A binder for this site on RelE, the toxin of the RelE-RelB toxin-antitoxin system of the Qin prophage, faced two chemical demands. An exposed strand edge offered backbone groups for hydrogen bonding, while the adjoining helices presented greasy side chains bordered by amides and lysines. All structures and outcomes here were computed, and none was confirmed by experiment.

Target sequence: MTYKLSFHPKALEEWNNLDNRIKKRFKKKLAERLDNPHVPKSKLHGDLSHCYKIKLLKDGYRLVYQVNENSVTVMVVAVGQRDKSKAYEAAIKRLK

Starting nanobody: QVQLVESGGGLVQAGGSLRLSCAASGRSFKPVLNGWFRQAPGKEREFVAAISTFLDSTYYADSVKGRFTISRDNAKNTVYLQMNSLKPEDTAVYYCAASLTVTVDVSPSEYQYWGQGTQVTVSS

Predicted starting complex, target first:
Amino acid sequence: MTYKLSFHPKALEEWNNLDNRIKKRFKKKLAERLDNPHVPKSKLHGDLSHCYKIKLLKDGYRLVYQVNENSVTVMVVAVGQRDKSKAYEAAIKRLK
Amino acid sequence: QVQLVESGGGLVQAGGSLRLSCAASGRSFKPVLNGWFRQAPGKEREFVAAISTFLDSTYYADSVKGRFTISRDNAKNTVYLQMNSLKPEDTAVYYCAASLTVTVDVSPSEYQYWGQGTQVTVSS
Repeated sequence: MTYKLSFHPKALEEWNNLDNRIKKRFKKKLAERLDNPHVPKSKLHGDLSHCYKIKLLKDGYRLVYQVNENSVTVMVVAVGQRDKSKAYEAAIKRLK
Repeated sequence: QVQLVESGGGLVQAGGSLRLSCAASGRSFKPVLNGWFRQAPGKEREFVAAISTFLDSTYYADSVKGRFTISRDNAKNTVYLQMNSLKPEDTAVYYCAASLTVTVDVSPSEYQYWGQGTQVTVSS
């Protein structure tokens, strides 16, 4: 089953500011996650229940997505560079 | 605030051409899926065309394939619909739309942002 992909409006702003090279790397990883979005090693906890992360390790980028089983949708909630907490803090604020 | 504004509608004779434009206000709003829909009097709004910059692809309703071309100028944040070989049955109000979802859908309910519409009238 392939999930739909959508963006939180603020995550879309962040996505649009990424270099094309970084977008291509995230697109490849997102395509894999749309076929199987529940990746245990990537699962987030606490306030970010139903969320997972994708890291671009060498580039220092992180993307947080939420899985909604009712709508069969993966929603990108935050994407950003480097600061270990900023993407997670943004995701928490956006999902309230 | 996101606003989509259509322009380029008007009256044209059958066989003629028009180019519709859809400009997005707001400097940071650049949706990855943009579409055109149309609605004739007494009919439901129907899908015309879509362009996805996430999928790098275009999609068309069967009734317009080969006649209409959707394109996007990212620098101007503007989506275009080039309509050639127009027929009287193309007469409608044309709406541009945008979606936060990257997968193309023909259903209007999958689009979150809409313009006010521009009238296209094709006379015989």

Numbering is sequential along each chain, with no antibody scheme. In the starting model, the binder's CDR3 paired with the target strand, Leu100 bonding backbone to backbone with Phe7 and Val102 with Leu5, while its Glu110 formed a salt bridge with target Lys4. Phe54 in CDR2 lay against target Leu5, Phe7, Trp15 and Lys27. In CDR1, Ser28 rested on target Glu13, and Lys30 made a backbone hydrogen bond to target Asn16. Each variant was built on and compared with the reference, the best design up to that point.

## Variant 1

V32P was strongly favored by the calculation and became the reference. In CDR1, Val32 had only grazed target Leu12, Trp15 and Asn16, whereas proline settled against Leu12. Its ring may have both supplied a compact hydrophobic surface and stiffened the loop.

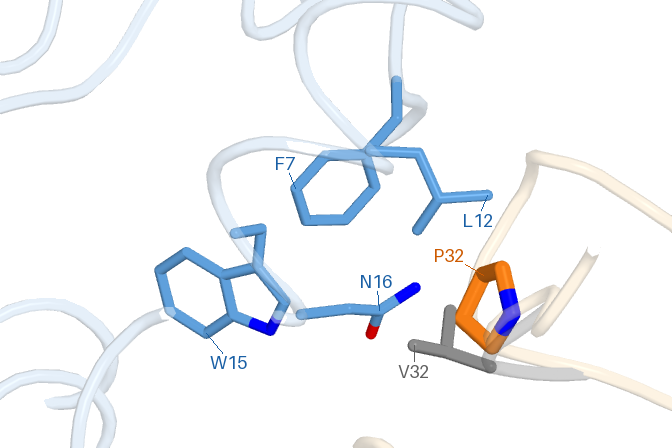
V32P beside target Phe7, Leu12, Trp15 and Asn16, with the old side chain gray, the new one orange and target residues blue. These views use one predicted model apiece and draw its polar contacts as dashes; the text counts only contacts that most of the models share.

## Variant 2

The calculation heavily disfavored K30Y+L100D+V102I. No reliable binding mode emerged, so the new contacts were unknown. Both strand-pairing residues had changed, and aspartate plausibly suited target Pro9 poorly, but no single mutation could be blamed.

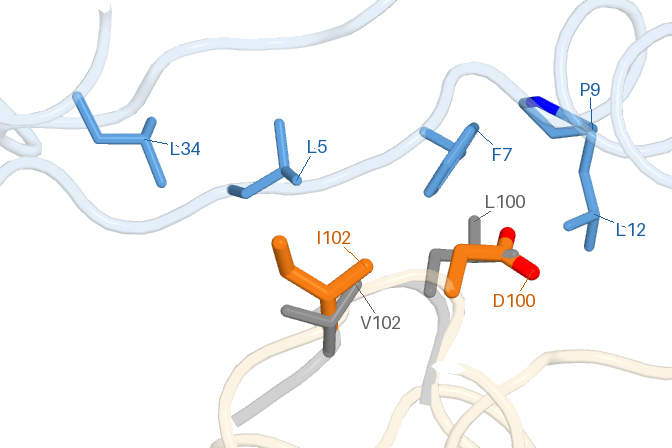
L100D and V102I laid onto the reference pose, near target Leu5, Phe7, Pro9 and Leu12.

## Variant 3

P31L+T53V+Y113A was also strongly disfavored, leaving the nanobody without a dependable placement. The original residues had merely brushed target Leu12, Lys27 and Pro9, respectively. Such light contacts did not explain the loss, though altered loop shape might.

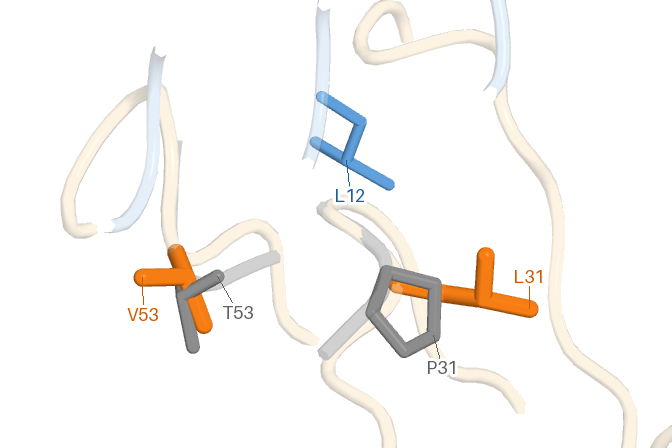
P31L and T53V, with target Leu12.

## Variant 4

F54Y+T101S was favored, and both mutations were carried forward. Tyr54 kept the packing against target Leu5, Phe7, Trp15 and Lys27, along with the backbone hydrogen bond to Lys27. Ser101, like threonine, skimmed target Leu5 and Ser6. The patch accommodated a hydroxyl on the ring, but the unchanged contacts did not reveal the source of the gain.

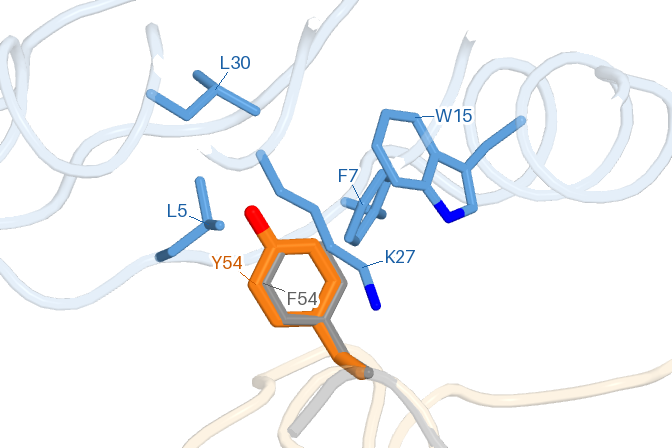
F54Y among target Leu5, Phe7, Trp15, Lys27 and Leu30.

## Variant 5

On its own, L100V was sharply disfavored. Valine preserved the backbone bond with target Phe7 but lost leucine's packing against Pro9. The shorter side chain apparently could not reach that ring, suggesting that strand pairing alone was not enough here.

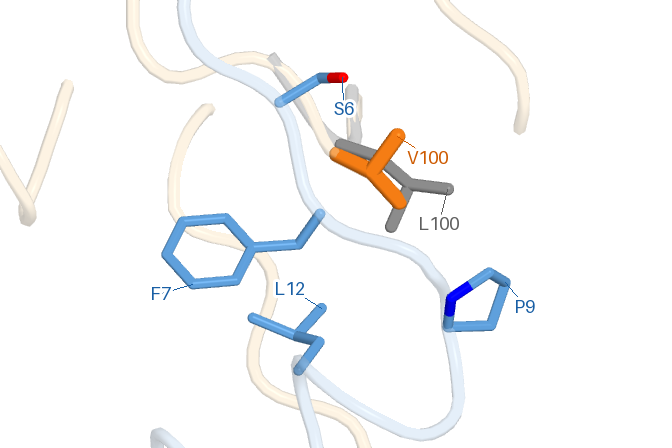
L100V near target Ser6, Phe7, Pro9 and Leu12.

## Variant 6

Y54S+L100M was disfavored by a wide margin, and the model could not place the binder with confidence. Serine removed the ring that had covered the patch around target Trp15, while methionine put a more flexible chain in place of the leucine that met Pro9. Either could have contributed.

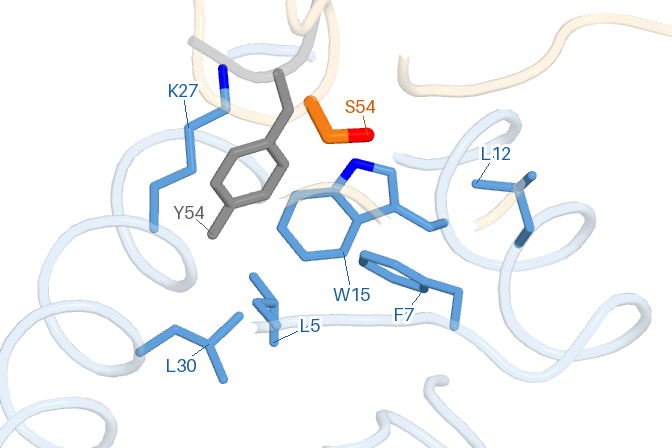
Y54S with target Leu5, Phe7, Trp15 and Lys27.

## Variant 7

The calculation disfavored K30I+Y113L. Ile30 retained the backbone bond to target Asn16, while Leu113 lost tyrosine's faint touch on Pro9. Elsewhere, binder Ser28 gained a backbone bond to Asn16 and Phe29 came to rest on target Leu12, so additional contacts did not guarantee a better prediction.

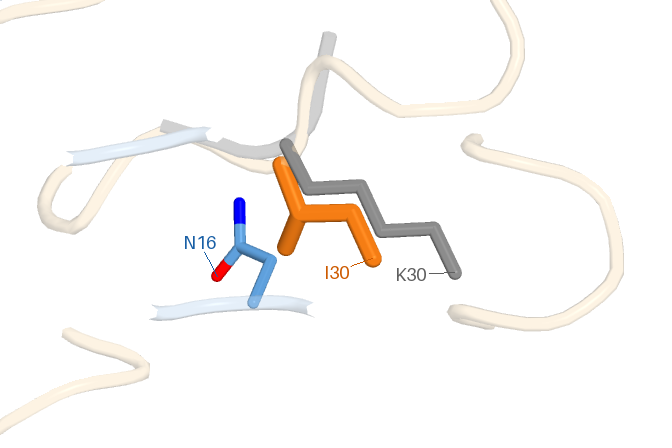
K30I next to target Asn16.

## Variant 8

L100H+S101V+V102E was heavily disfavored, with no trustworthy complex. It rewrote three consecutive residues along the target strand. A charged glutamate where valine had nestled against target Leu5 and Phe7 was a likely liability, though it was not tested alone.

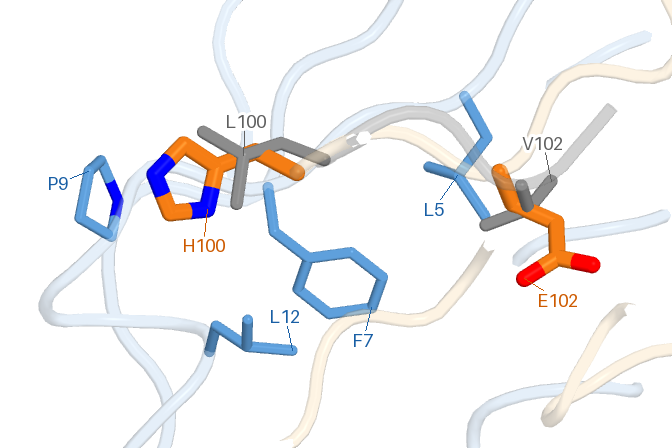
V102E and L100H laid onto the reference pose, beside target Leu5, Phe7, Pro9 and Leu12.

## Variant 9

For Y54L+D56T+Y113F, the calculation was strongly unfavorable and the binding mode uncertain. Leucine kept position 54 hydrophobic but lacked tyrosine's broad, flat face. The other mutations replaced residues in marginal contact with target Lys27 and Pro9, and their share was unknown.

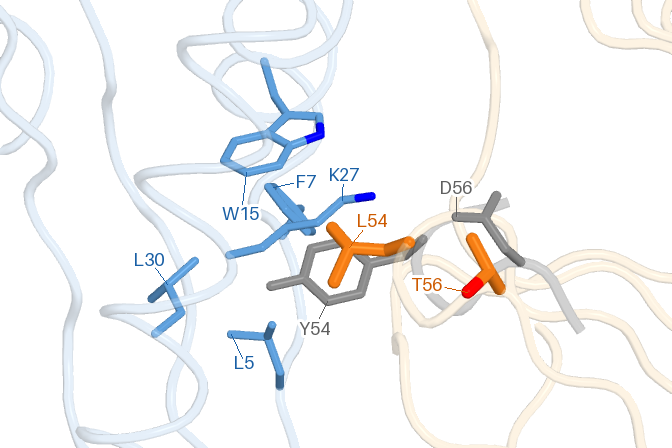
Y54L and D56T near target Leu5, Phe7, Trp15 and Lys27.

## Variant 10

L100Y+S101F was disfavored. Tyr100 kept the backbone bond to target Phe7 and the packing against Pro9, and also reached Leu12. Phe101 lay against target Lys4, Ser6 and Thr73, where serine had hardly touched the strand. The broader contact did not explain the decline, although covering polar groups with a nonpolar ring may have carried a cost.

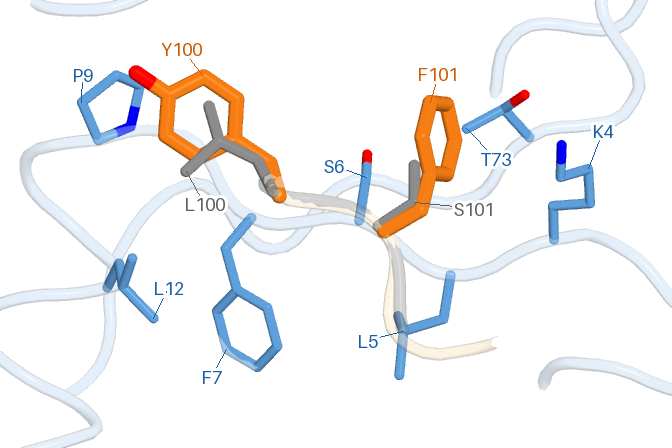
L100Y and S101F with target Lys4, Ser6, Phe7, Pro9, Leu12 and Thr73.

## Variant 11

Y54A+L100W+S101Y was markedly disfavored, and no convincing pose was found. Alanine stripped the ring from CDR2 while two bulky aromatics entered the strand-pairing segment. Lost packing and crowding were both plausible causes.

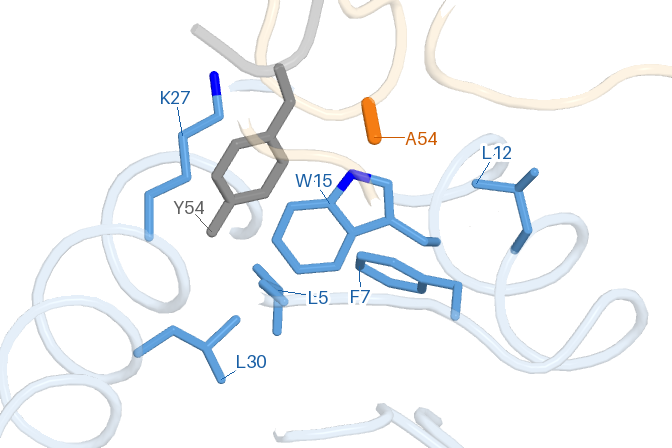
Y54A with target Leu5, Phe7, Trp15 and Lys27.

## Variant 12

The calculation strongly disfavored P31K+V102T+E110D and left the complex ill defined. Lysine replaced a proline at the edge of target Leu12, threonine added polarity to the side chain that had met Leu5 and Phe7, and aspartate shortened the partner of Lys4. Their effects could not be separated.

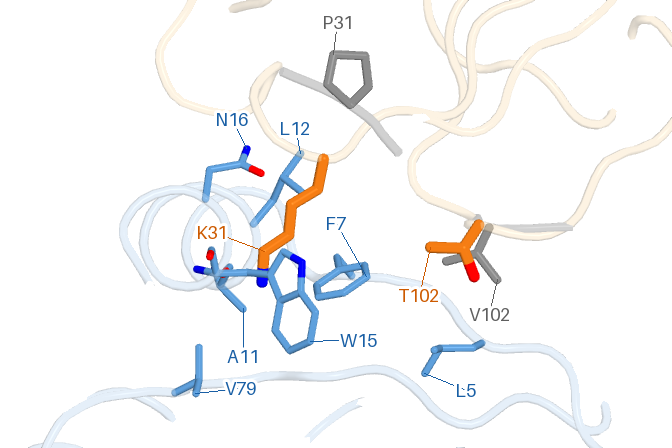
V102T and P31K laid onto the reference pose, near target Leu5, Phe7, Leu12, Trp15 and Asn16.

## Variant 13

P31L+Y54R+L100A was likewise heavily disfavored, without a credible placement. Arginine put positive charge at a position that had touched target Lys27 and its hydrophobic neighbors. Alanine was shorter still than the valine that had failed to reach Pro9.

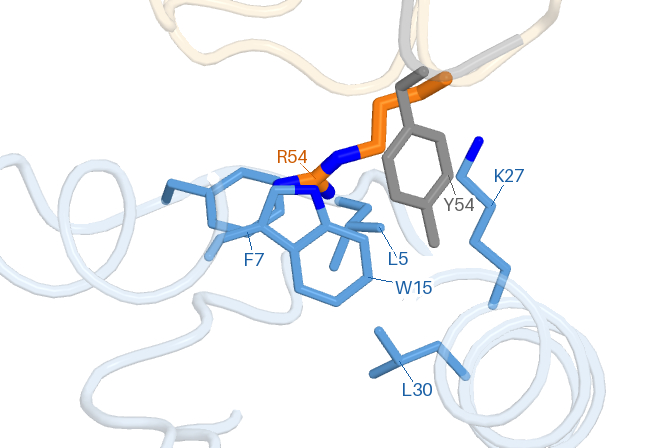
Y54R laid onto the reference pose, among target Leu5, Phe7, Trp15 and Lys27.

## Variant 14

Y54F+L100I+V102F was disfavored by a large margin, and its pose was unreliable. Phe54 had sat well in earlier models, so suspicion fell on CDR3. Isoleucine branched next to the backbone, as valine had at position 100, and Phe102 may have been too large for the space beside target Leu5 and Phe7.

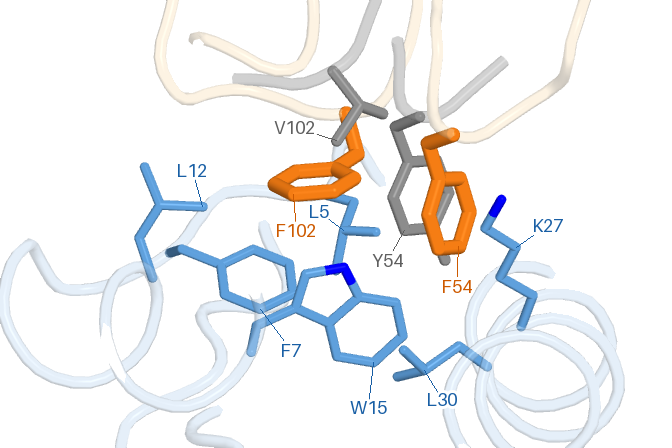
Y54F and V102F with target Leu5, Phe7, Leu12, Trp15 and Lys27.

## Variant 15

The calculation favored S28N+L33V+T53S, making it the reference. Ser28 had no stable contact by this stage, and asparagine just reached target Asn16. Position 33 stayed clear of the target, and Ser53 grazed Lys27 as threonine had. These small differences left the gain largely unexplained.

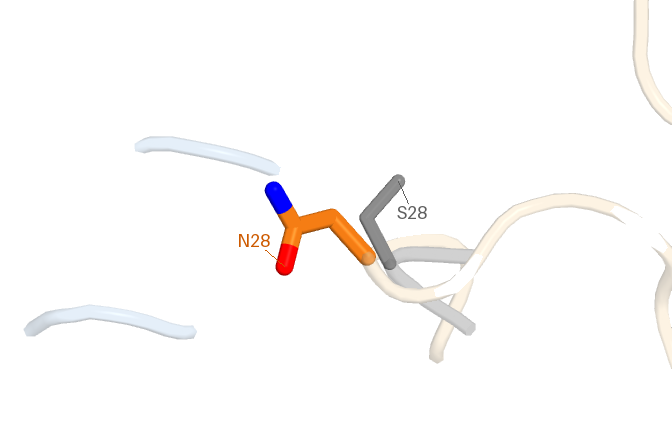
S28N, with no target residue close enough to be drawn.

## Variant 16

K30H+Y54S+Y113E was strongly disfavored, and the binder had no dependable position. It replaced the lysine bonded to target Asn16 and put a charge at a position that had brushed Pro9. As in variant 6, losing the ring at position 54 was a plausible but unisolated cause.

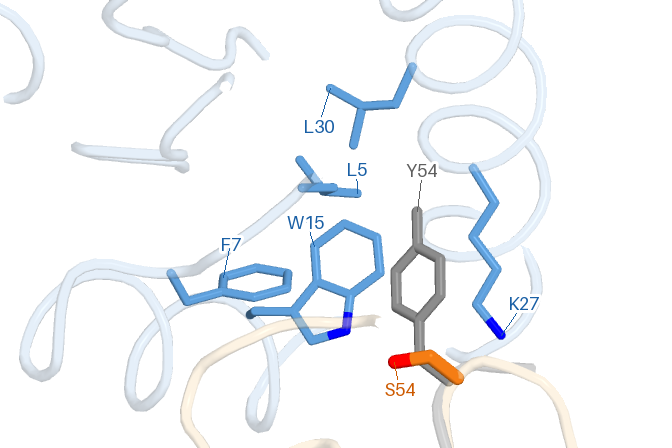
Y54S laid onto the reference pose, near target Leu5, Phe7, Trp15 and Lys27.

## Variant 17

N34D+S101V+S107R was favored by the calculation, and all three mutations were kept. Position 34 made no lasting target contact before or after. Ser101 had by now formed a hydrogen bond to the backbone of target Leu5, which valine gave up for light contact with Leu5 and Ser6. Unlike serine, Arg107 approached the target, close to the like-charged Lys4. These contacts did not account for the gain, though valine's preference for strand geometry may have helped.

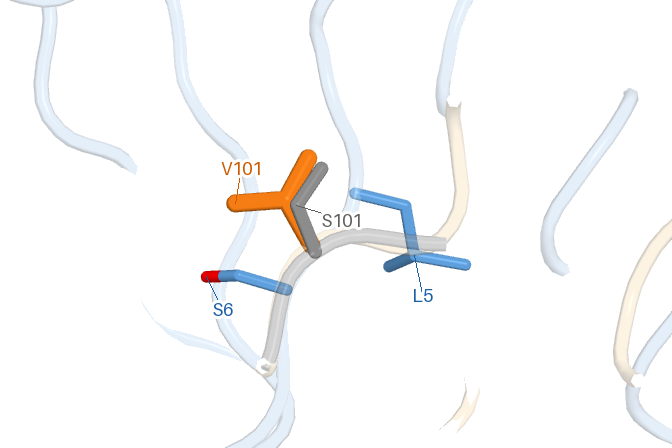
S101V beside target Leu5 and Ser6.

## The resulting design

Variant 17 was the best overall, strongly favored over the start, with a confidently predicted interface. It differed from the start by S28N+V32P+L33V+N34D+T53S+F54Y+T101V+S107R.

Final sequence: QVQLVESGGGLVQAGGSLRLSCAASGRNFKPPVDGWFRQAPGKEREFVAAISSYLDSTYYADSVKGRFTISRDNAKNTVYLQMNSLKPEDTAVYYCAASLVVTVDVRPSEYQYWGQGTQVTVSS

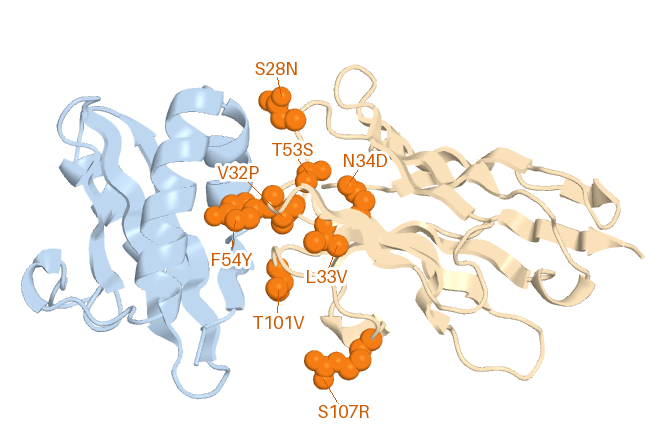
The final complex, with the target pale blue, the binder pale orange and side chains that differ from the start as orange spheres.

The predictions favored a CDR3 paired with the target strand and lined with moderately sized aliphatic side chains. Leu100 bonded to target Phe7 and reached Pro9, while Val102 bonded to Leu5 and lay against Leu5 and Phe7. Binder Glu110 retained its salt bridge to Lys4. In CDR2, every favored design had an aromatic ring at position 54, covering target Leu5, Phe7, Trp15 and Lys27. In CDR1, Pro32 gave the clearest single gain and shared target Leu12 with Phe29, while Asn28 and Lys30 made backbone hydrogen bonds to Asn16.

The calculation argued most directly against shortening Leu100 to valine. It also disfavored every variant that removed the ring at position 54, replaced Val102, Pro31 or Tyr113, or put an aromatic at position 101, although those mutations always came with others. Favored designs left the strand pairing and aromatic contact intact and made mostly modest changes around them.